Scientist: The target is a DUF4160 domain-containing protein from Phascolarctobacterium, and the site is a helical stretch with its neighbouring loops.

The target sequence is: MKLPKYFLDKIAGYYLYYTKHCVIECMHAHASDRKLTEGGSAKFFVLEDGSTIIQNRGVLNDREILKIQKFIKLHYLEMYEKWAKDSEKGFYGENK

The starting design, a 77-residue minibinder, is: MSEAEIIAELRALREEMRQLLAAVSRGEHAEAVRGSFRVLRESKRLKRRAPGNPEVRRLGEEIFDIFSQTLRKLMAQ

This is the structural model for those sequences.
């Protein structure tokens, strides 16, 4: 199954994508080059202000993680538009 | 809540989303950002309460379209 990407290009060497039709998870982004295992891929939850919580670092180093977090902080509205079209839940922690 | 009441609330949310889109043009960006997230969240909550209703689905899609326009306008700022 082809997973939806937030952007066509890689960020810090990795595609950012999400799981379509996930009814139980809030907004998230996986970072992978399509060769990493699930455990080797990074996963971030995205908050309403564009900040992120790292659920899993995978094999990404600190520089790569920081670049991705900064990129998400700048582009999270565009990402949310794509996420919200496919998903029922919103940003991480937005309830109440 | 009846399906008729759900539809009425969705129509009110649609109007509120239209007002938020207009607020972007007036430079009221913080209101537009926070309000648009709230309105969309409420529309999805109501849609789940009447999932088989065609008018509820149509209103939900319309609200999402206006939401997308609002976000795109904000990002163009």
């Amino acid at each position: 199954m082809k997973l939806p990407k937030y952007f066509l290009d890689k960020i810090a060497g990795y595609y950012l994508y999400y799981t379509k039709h996930c009814v139980i998870e809030c907004m998230h982004a996986h970072a992978s080059d399509r060769k990493l295992t699930e455990g080797g891929s990074a996963k971030f939850f995205v908050l309403e202000d564009g900040s992120t919580i790292i659920q899993n670092r995978g094999v990404l180093n600190d520089r790569e993680i920081l670049k991705i977090q900064k990129f998400i902080k700048l582009h999270y509205l565009e990402m949310y538009e794509k996420w919200a079209k496919d998903s029922e839940k919103g940003f991480y922690g937005e309830n109440k | 809540m009846s399906e008729a009441e759900i539809i009425a609330e969705l129509r009110a949310l649609r109007e509120e989303m239209r007002q938020l889109l207009a607020a972007v043009s007036r430079g009221e960006h913080a209101e537009a950002v926070r309000g648009s997230f709230r309105v969309l969240r409420e529309s999805k909550r109501l849609k789940r309460r009447a999932p088989g209703n065609p008018e509820v689905r149509r209103l939900g899609e319309e609200i999402f379209d206006i939401f997308s326009q609002t976000l795109r306008k904000l990002m163009a700022q």

Colleague: All structures and binding effects here are computed rather than measured. Each design is made from the incumbent, the best so far, and compared with it.

Scientist: The binder's Phe37, in helix 2, nestles against target Glu48, Leu77, Tyr80 and Phe91, while its Arg72, in helix 3, forms a salt bridge with target Glu81. Tell me what F37V with R72L does to affinity.

Colleague: Lowers it, in the prediction, and no reliable binding arrangement emerges. Either the smaller hydrophobic side chain or the lost charge pair could be responsible.

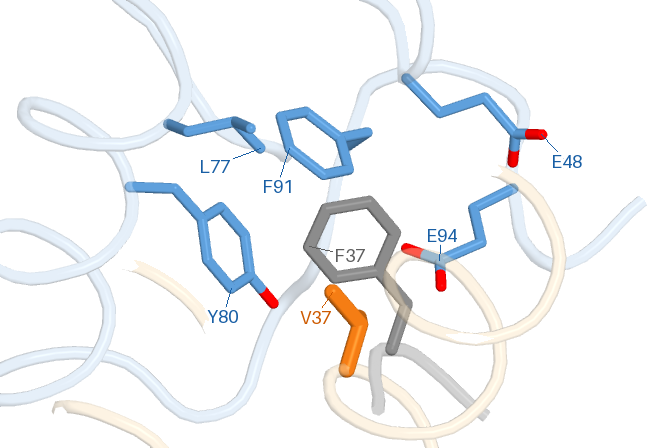
F37V near target Glu48, Leu77, Tyr80 and Phe91, with the old side chain gray, the new one orange and target residues blue. In every panel, a dashed line is a polar contact in that particular model; the text counts only contacts that most of the models share.

Scientist: With R72Y alone, replacing that partner of target Glu81, does the binder become less sticky?

Colleague: Yes, it is predicted to be less sticky, with uncertain placement. Tyrosine probably cannot maintain a suitable polar link to that carboxylate.

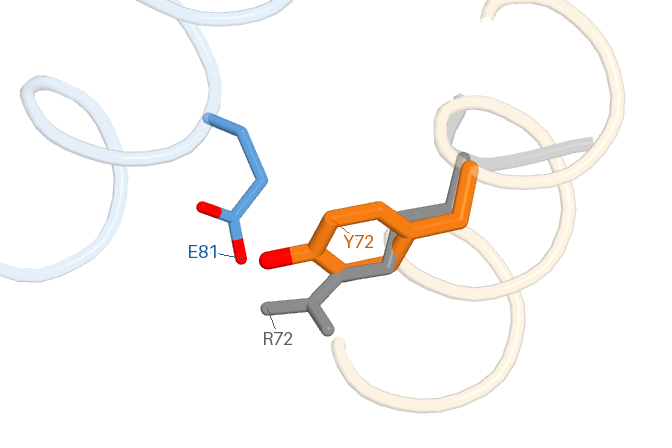
R72Y beside target Glu81.

Scientist: Binder Met75, in helix 3, rests against target Leu77 and Glu78. Is M75E an upgrade?

Colleague: No, a predicted downgrade, and its contacts are unresolved. A negative charge likely suits neither the greasy leucine nor the acidic glutamate.

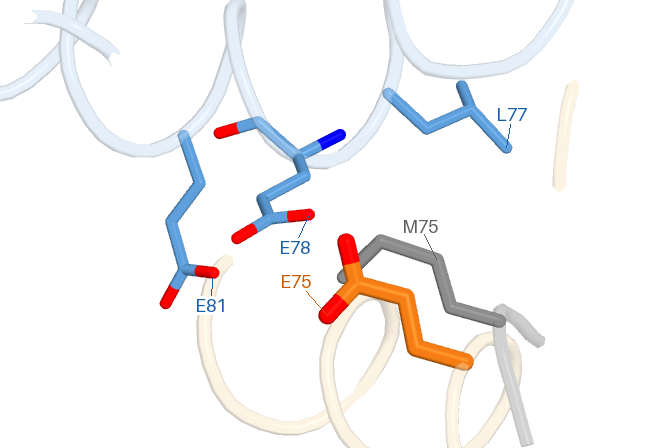
M75E near target Leu77, Glu78 and Glu81.

Scientist: Binder Phe64, also in helix 3, covers target Ala84 and Lys85. What does F64E do to affinity?

Colleague: Lowers the computed affinity, leaving the docking unclear. Alanine's methyl group and lysine's hydrocarbon stem plausibly suit a ring better than a carboxylate.

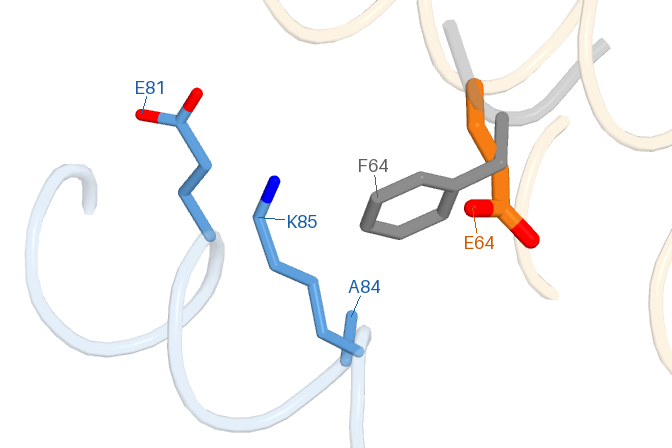
F64E near target Glu81, Ala84 and Lys85.

Scientist: F37V with R72H again replaces the ring beside target Tyr80 and the bridge to target Glu81. Is that binder less sticky?

Colleague: No, about equally sticky as modelled, so the starting design remains the incumbent. Val37 retains target Tyr80 and Phe91, and His72 hydrogen-bonds to Glu81. Binder Val33 and Arg34 pick up target Leu77 and Glu48, respectively, perhaps compensating for the missing ring. Alongside Val37, histidine fares better than leucine, suggesting that Glu81 needs a polar partner here.

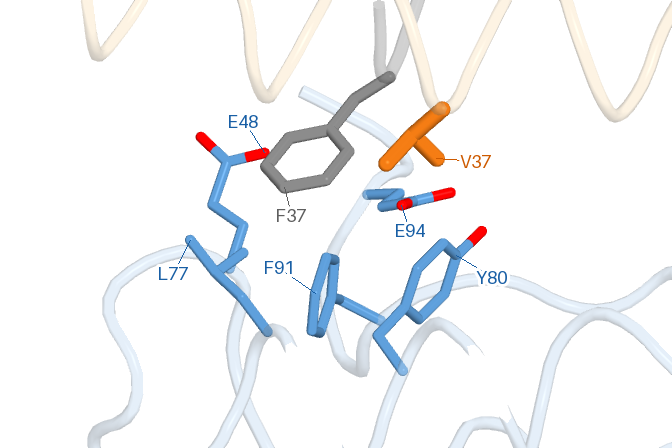
F37V amid target Glu48, Leu77, Tyr80 and Phe91.

Scientist: In the incumbent, Val33 of helix 2 has no lasting contact with the target. Is V33E an upgrade?

Colleague: Yes, a large predicted upgrade, and it becomes the incumbent. Glu33 hydrogen-bonds to target Tyr76 and lies against Leu77. The longer side chain apparently extends the interface, offering a carboxylate to the tyrosine and a hydrocarbon stem to the leucine.

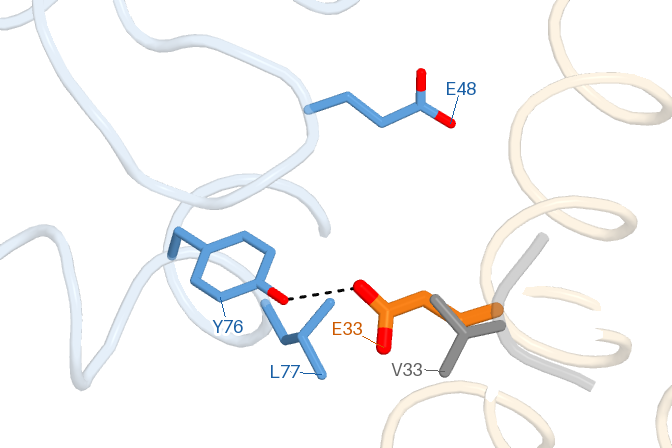
V33E near target Glu48, Tyr76 and Leu77.

Scientist: Neither binder His29, in helix 2, nor Arg58, in helix 3, consistently touches the target. Tell me what H29N with R58A does to affinity.

Colleague: Lowers it sharply in the prediction, with no dependable bound structure. The contacts don't explain this loss.

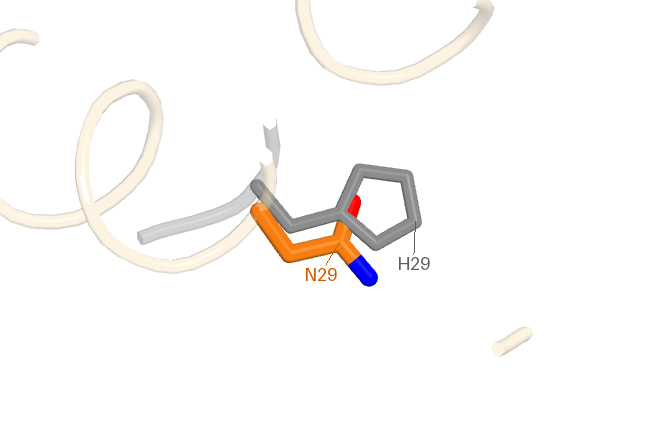
H29N, with no target residue close enough to be drawn.

Scientist: Binder Lys44, in helix 2, hydrogen-bonds to the backbone of target Ala84 and Ser87 and touches Glu88. Binder Phe67, in helix 3, leans on target Tyr80. Does K44M with F67V make it less sticky?

Colleague: Yes, far less sticky by prediction, and its position is unsettled. Methionine lacks the amino group that bonds to backbone carbonyls, which may matter, though the two changes can't be separated.

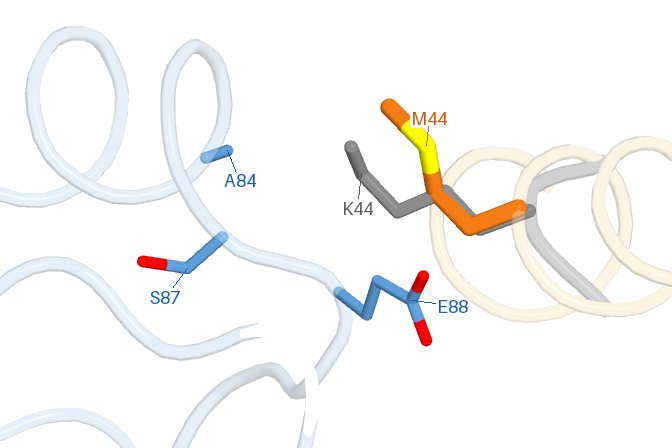
K44M laid onto the earlier design's pose, near target Ala84, Ser87 and Glu88.

Scientist: F64L with F67L replaces the rings facing target Ala84 and Lys85, and Tyr80, respectively. Is that an upgrade?

Colleague: No, a steep computed downgrade, without a trustworthy fit. Losing aromatic surface could hurt at either position.

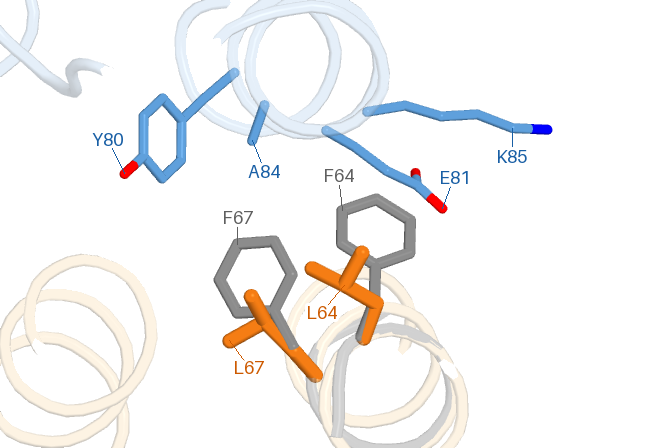
F64L and F67L laid onto the earlier design's pose, near target Tyr80, Ala84 and Lys85.

Scientist: What does F64L alone, opposite target Ala84 and Lys85, do to affinity?

Colleague: Greatly lowers the predicted affinity, again leaving the contacts uncertain. This change suffices for a large loss, so being hydrophobic seems insufficient here. The broad, flat ring probably matters.

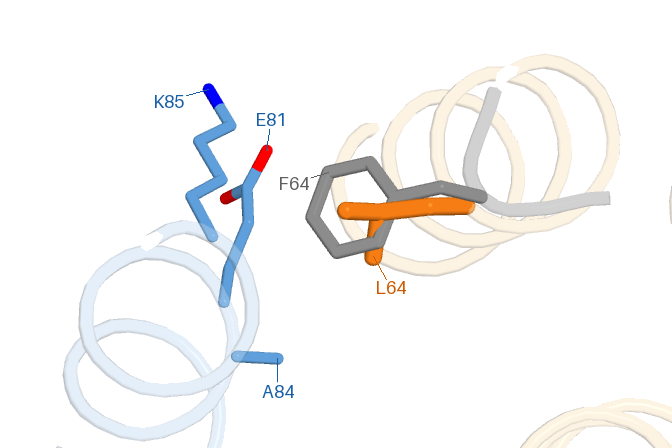
F64L near target Glu81, Ala84 and Lys85.

Scientist: F64M replaces that same ring, and L71F replaces a helix 3 leucine lying against target Glu81. With both, is the binder less sticky?

Colleague: Yes, much less sticky as computed, with no clear orientation. Methionine may be a poor substitute for the ring, or Phe71 may crowd the target helix.

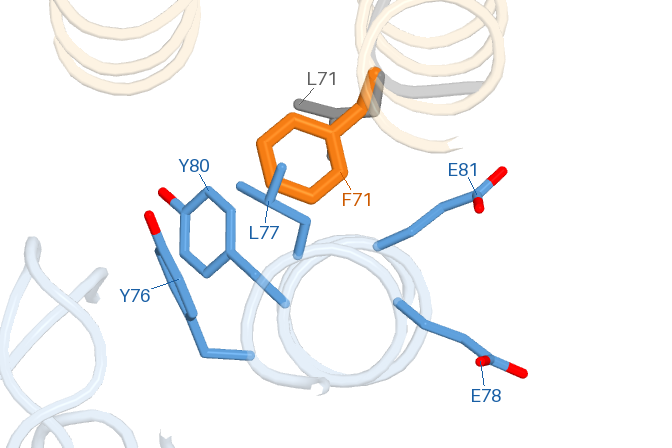
L71F laid onto the earlier design's pose, near target Leu77, Tyr80 and Glu81.

Scientist: Binder Leu40, in helix 2, only grazes target Tyr80 and Ala84. Is L40N an upgrade?

Colleague: No, a large predicted downgrade, and the docking is doubtful. Among its present neighbours, the amide may be buried without satisfying its hydrogen bonds.

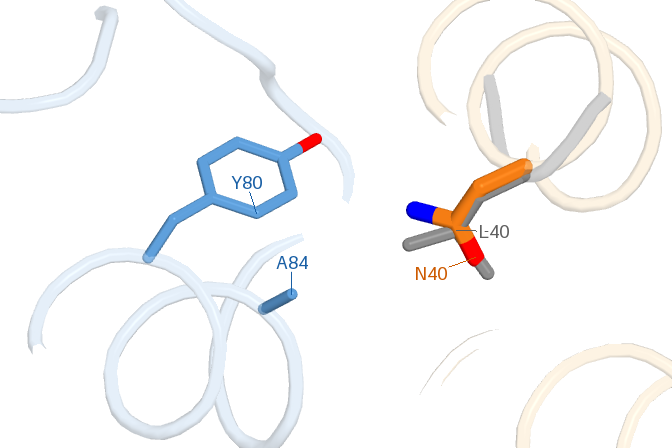
L40N beside target Tyr80 and Ala84.

Scientist: Binder Phe67 meets target Tyr80, and binder Leu71 meets target Glu81. Tell me what F67Y with L71Q does to affinity.

Colleague: Lowers the modelled affinity substantially, with no reliable contacts to inspect. Both changes add polar groups that could be costly to bury.

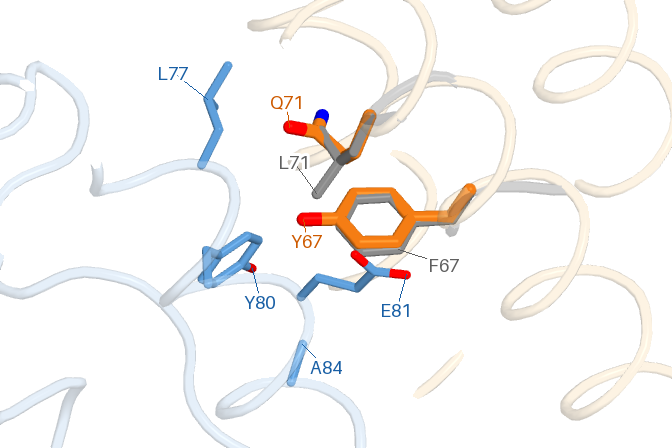
F67Y and L71Q laid onto the earlier design's pose, near target Tyr80 and Glu81.

Scientist: L71A shortens the leucine against target Glu81, while L74Q replaces a helix 3 residue with no persistent target contact. Does the pair make the binder less sticky?

Colleague: Yes, it is expected to be far less sticky, and its placement is unresolved. Alanine might leave a gap, or glutamine might disturb the binder's own packing.

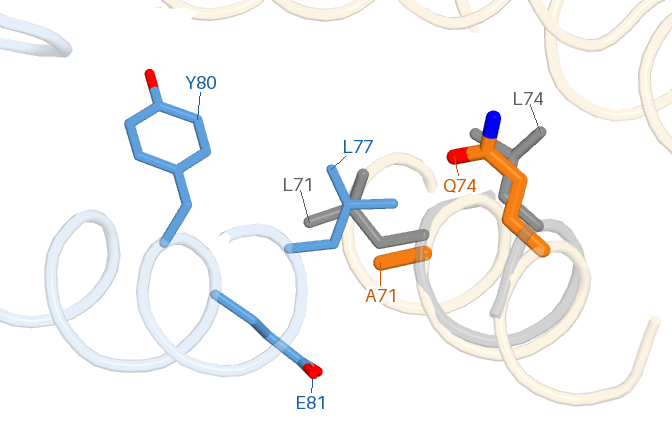
L71A and L74Q laid onto the earlier design's pose, near target Leu77, Tyr80 and Glu81.

Scientist: L40N with F67L replaces the leucine skimming target Tyr80 and Ala84 and the ring resting on Tyr80. Is that an upgrade?

Colleague: Yes, a predicted upgrade, and both changes join V33E in the incumbent. Asn40 hydrogen-bonds to target Tyr80, while Leu67 makes no sustained target contact. Binder Leu71 now reaches Tyr80, Glu33 settles against target Tyr76, and Arg41 hydrogen-bonds to the backbone of target Asn95. Since L40N alone fares badly, the smaller residue at 67 plausibly gives the amide room to find its partner.

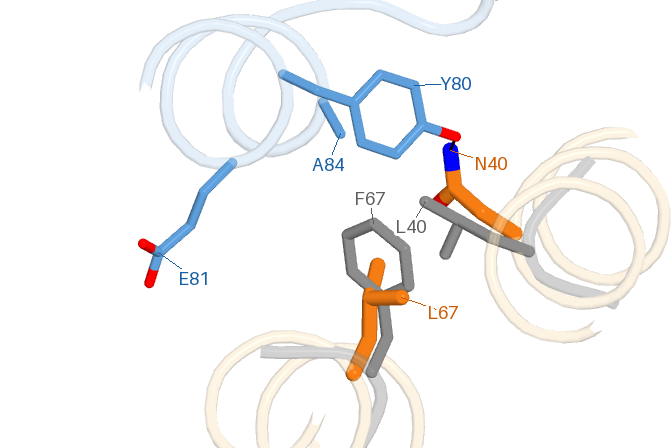
L40N and F67L near target Tyr80, Glu81 and Ala84.

Scientist: Binder Phe37 still touches target Glu48, Leu77, Tyr80 and Phe91, and binder Lys44 holds the target backbone beside Glu88. What does F37L with K44E do to affinity?

Colleague: Lowers it heavily in the prediction, leaving no convincing arrangement. Leucine may underfill the patch, while glutamate cannot donate lysine's hydrogen bonds and may repel Glu88. Either could dominate.

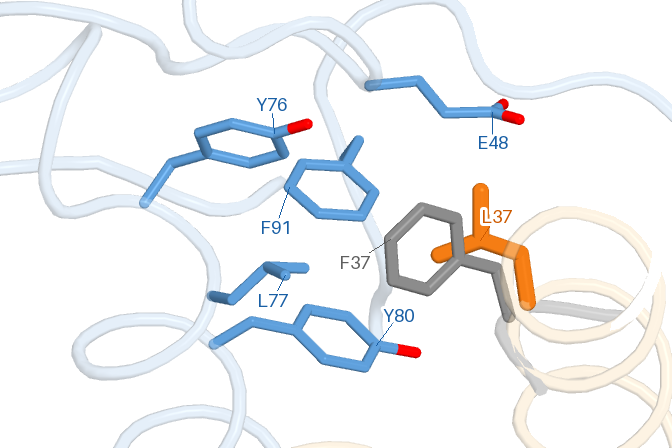
F37L laid onto the earlier design's pose, near target Glu48, Leu77, Tyr80 and Phe91.

Scientist: Which design is best overall?

Colleague: The one carrying V33E, L40N and F67L, which has a confidently modelled interface and is predicted to bind far better than the start.

Its sequence is: MSEAEIIAELRALREEMRQLLAAVSRGEHAEAERGSFRVNRESKRLKRRAPGNPEVRRLGEEIFDILSQTLRKLMAQ

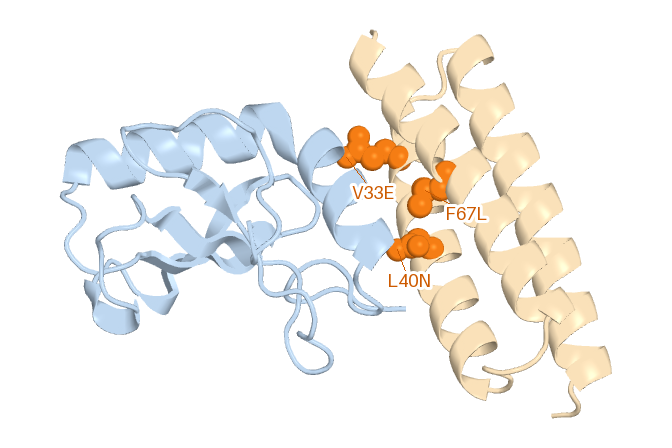
The whole final complex, with the target pale blue, the binder pale orange and the side chains from V33E, L40N and F67L as orange spheres.

Scientist: What does this target want from a binder?

Colleague: The predictions favor hydrophobic packing along the target helix: Phe64 over target Ala84 and Lys85, Leu71 against Tyr80 and Glu81, Met75 against Leu77 and Glu78, and Phe37 by Tyr80 and Phe91, although valine is tolerated at 37 alongside His72.

They also favor well-placed polar partners: Glu33 for target Tyr76, Ser68 and Arg72 for target Glu81, and Asn40 for target Tyr80 when Leu67 accompanies it. The loops suit positive side chains, with binder Arg41 pairing with target Glu94, binder Arg48 with target Glu88, and Lys44 bonding to the target backbone.

They argue against glutamate at binder position 64 or 75, leucine at 64, tyrosine at 72, and Asn40 with Phe67 retained. Replacing Lys44 or Leu71 also looks risky, though that evidence comes only from paired changes.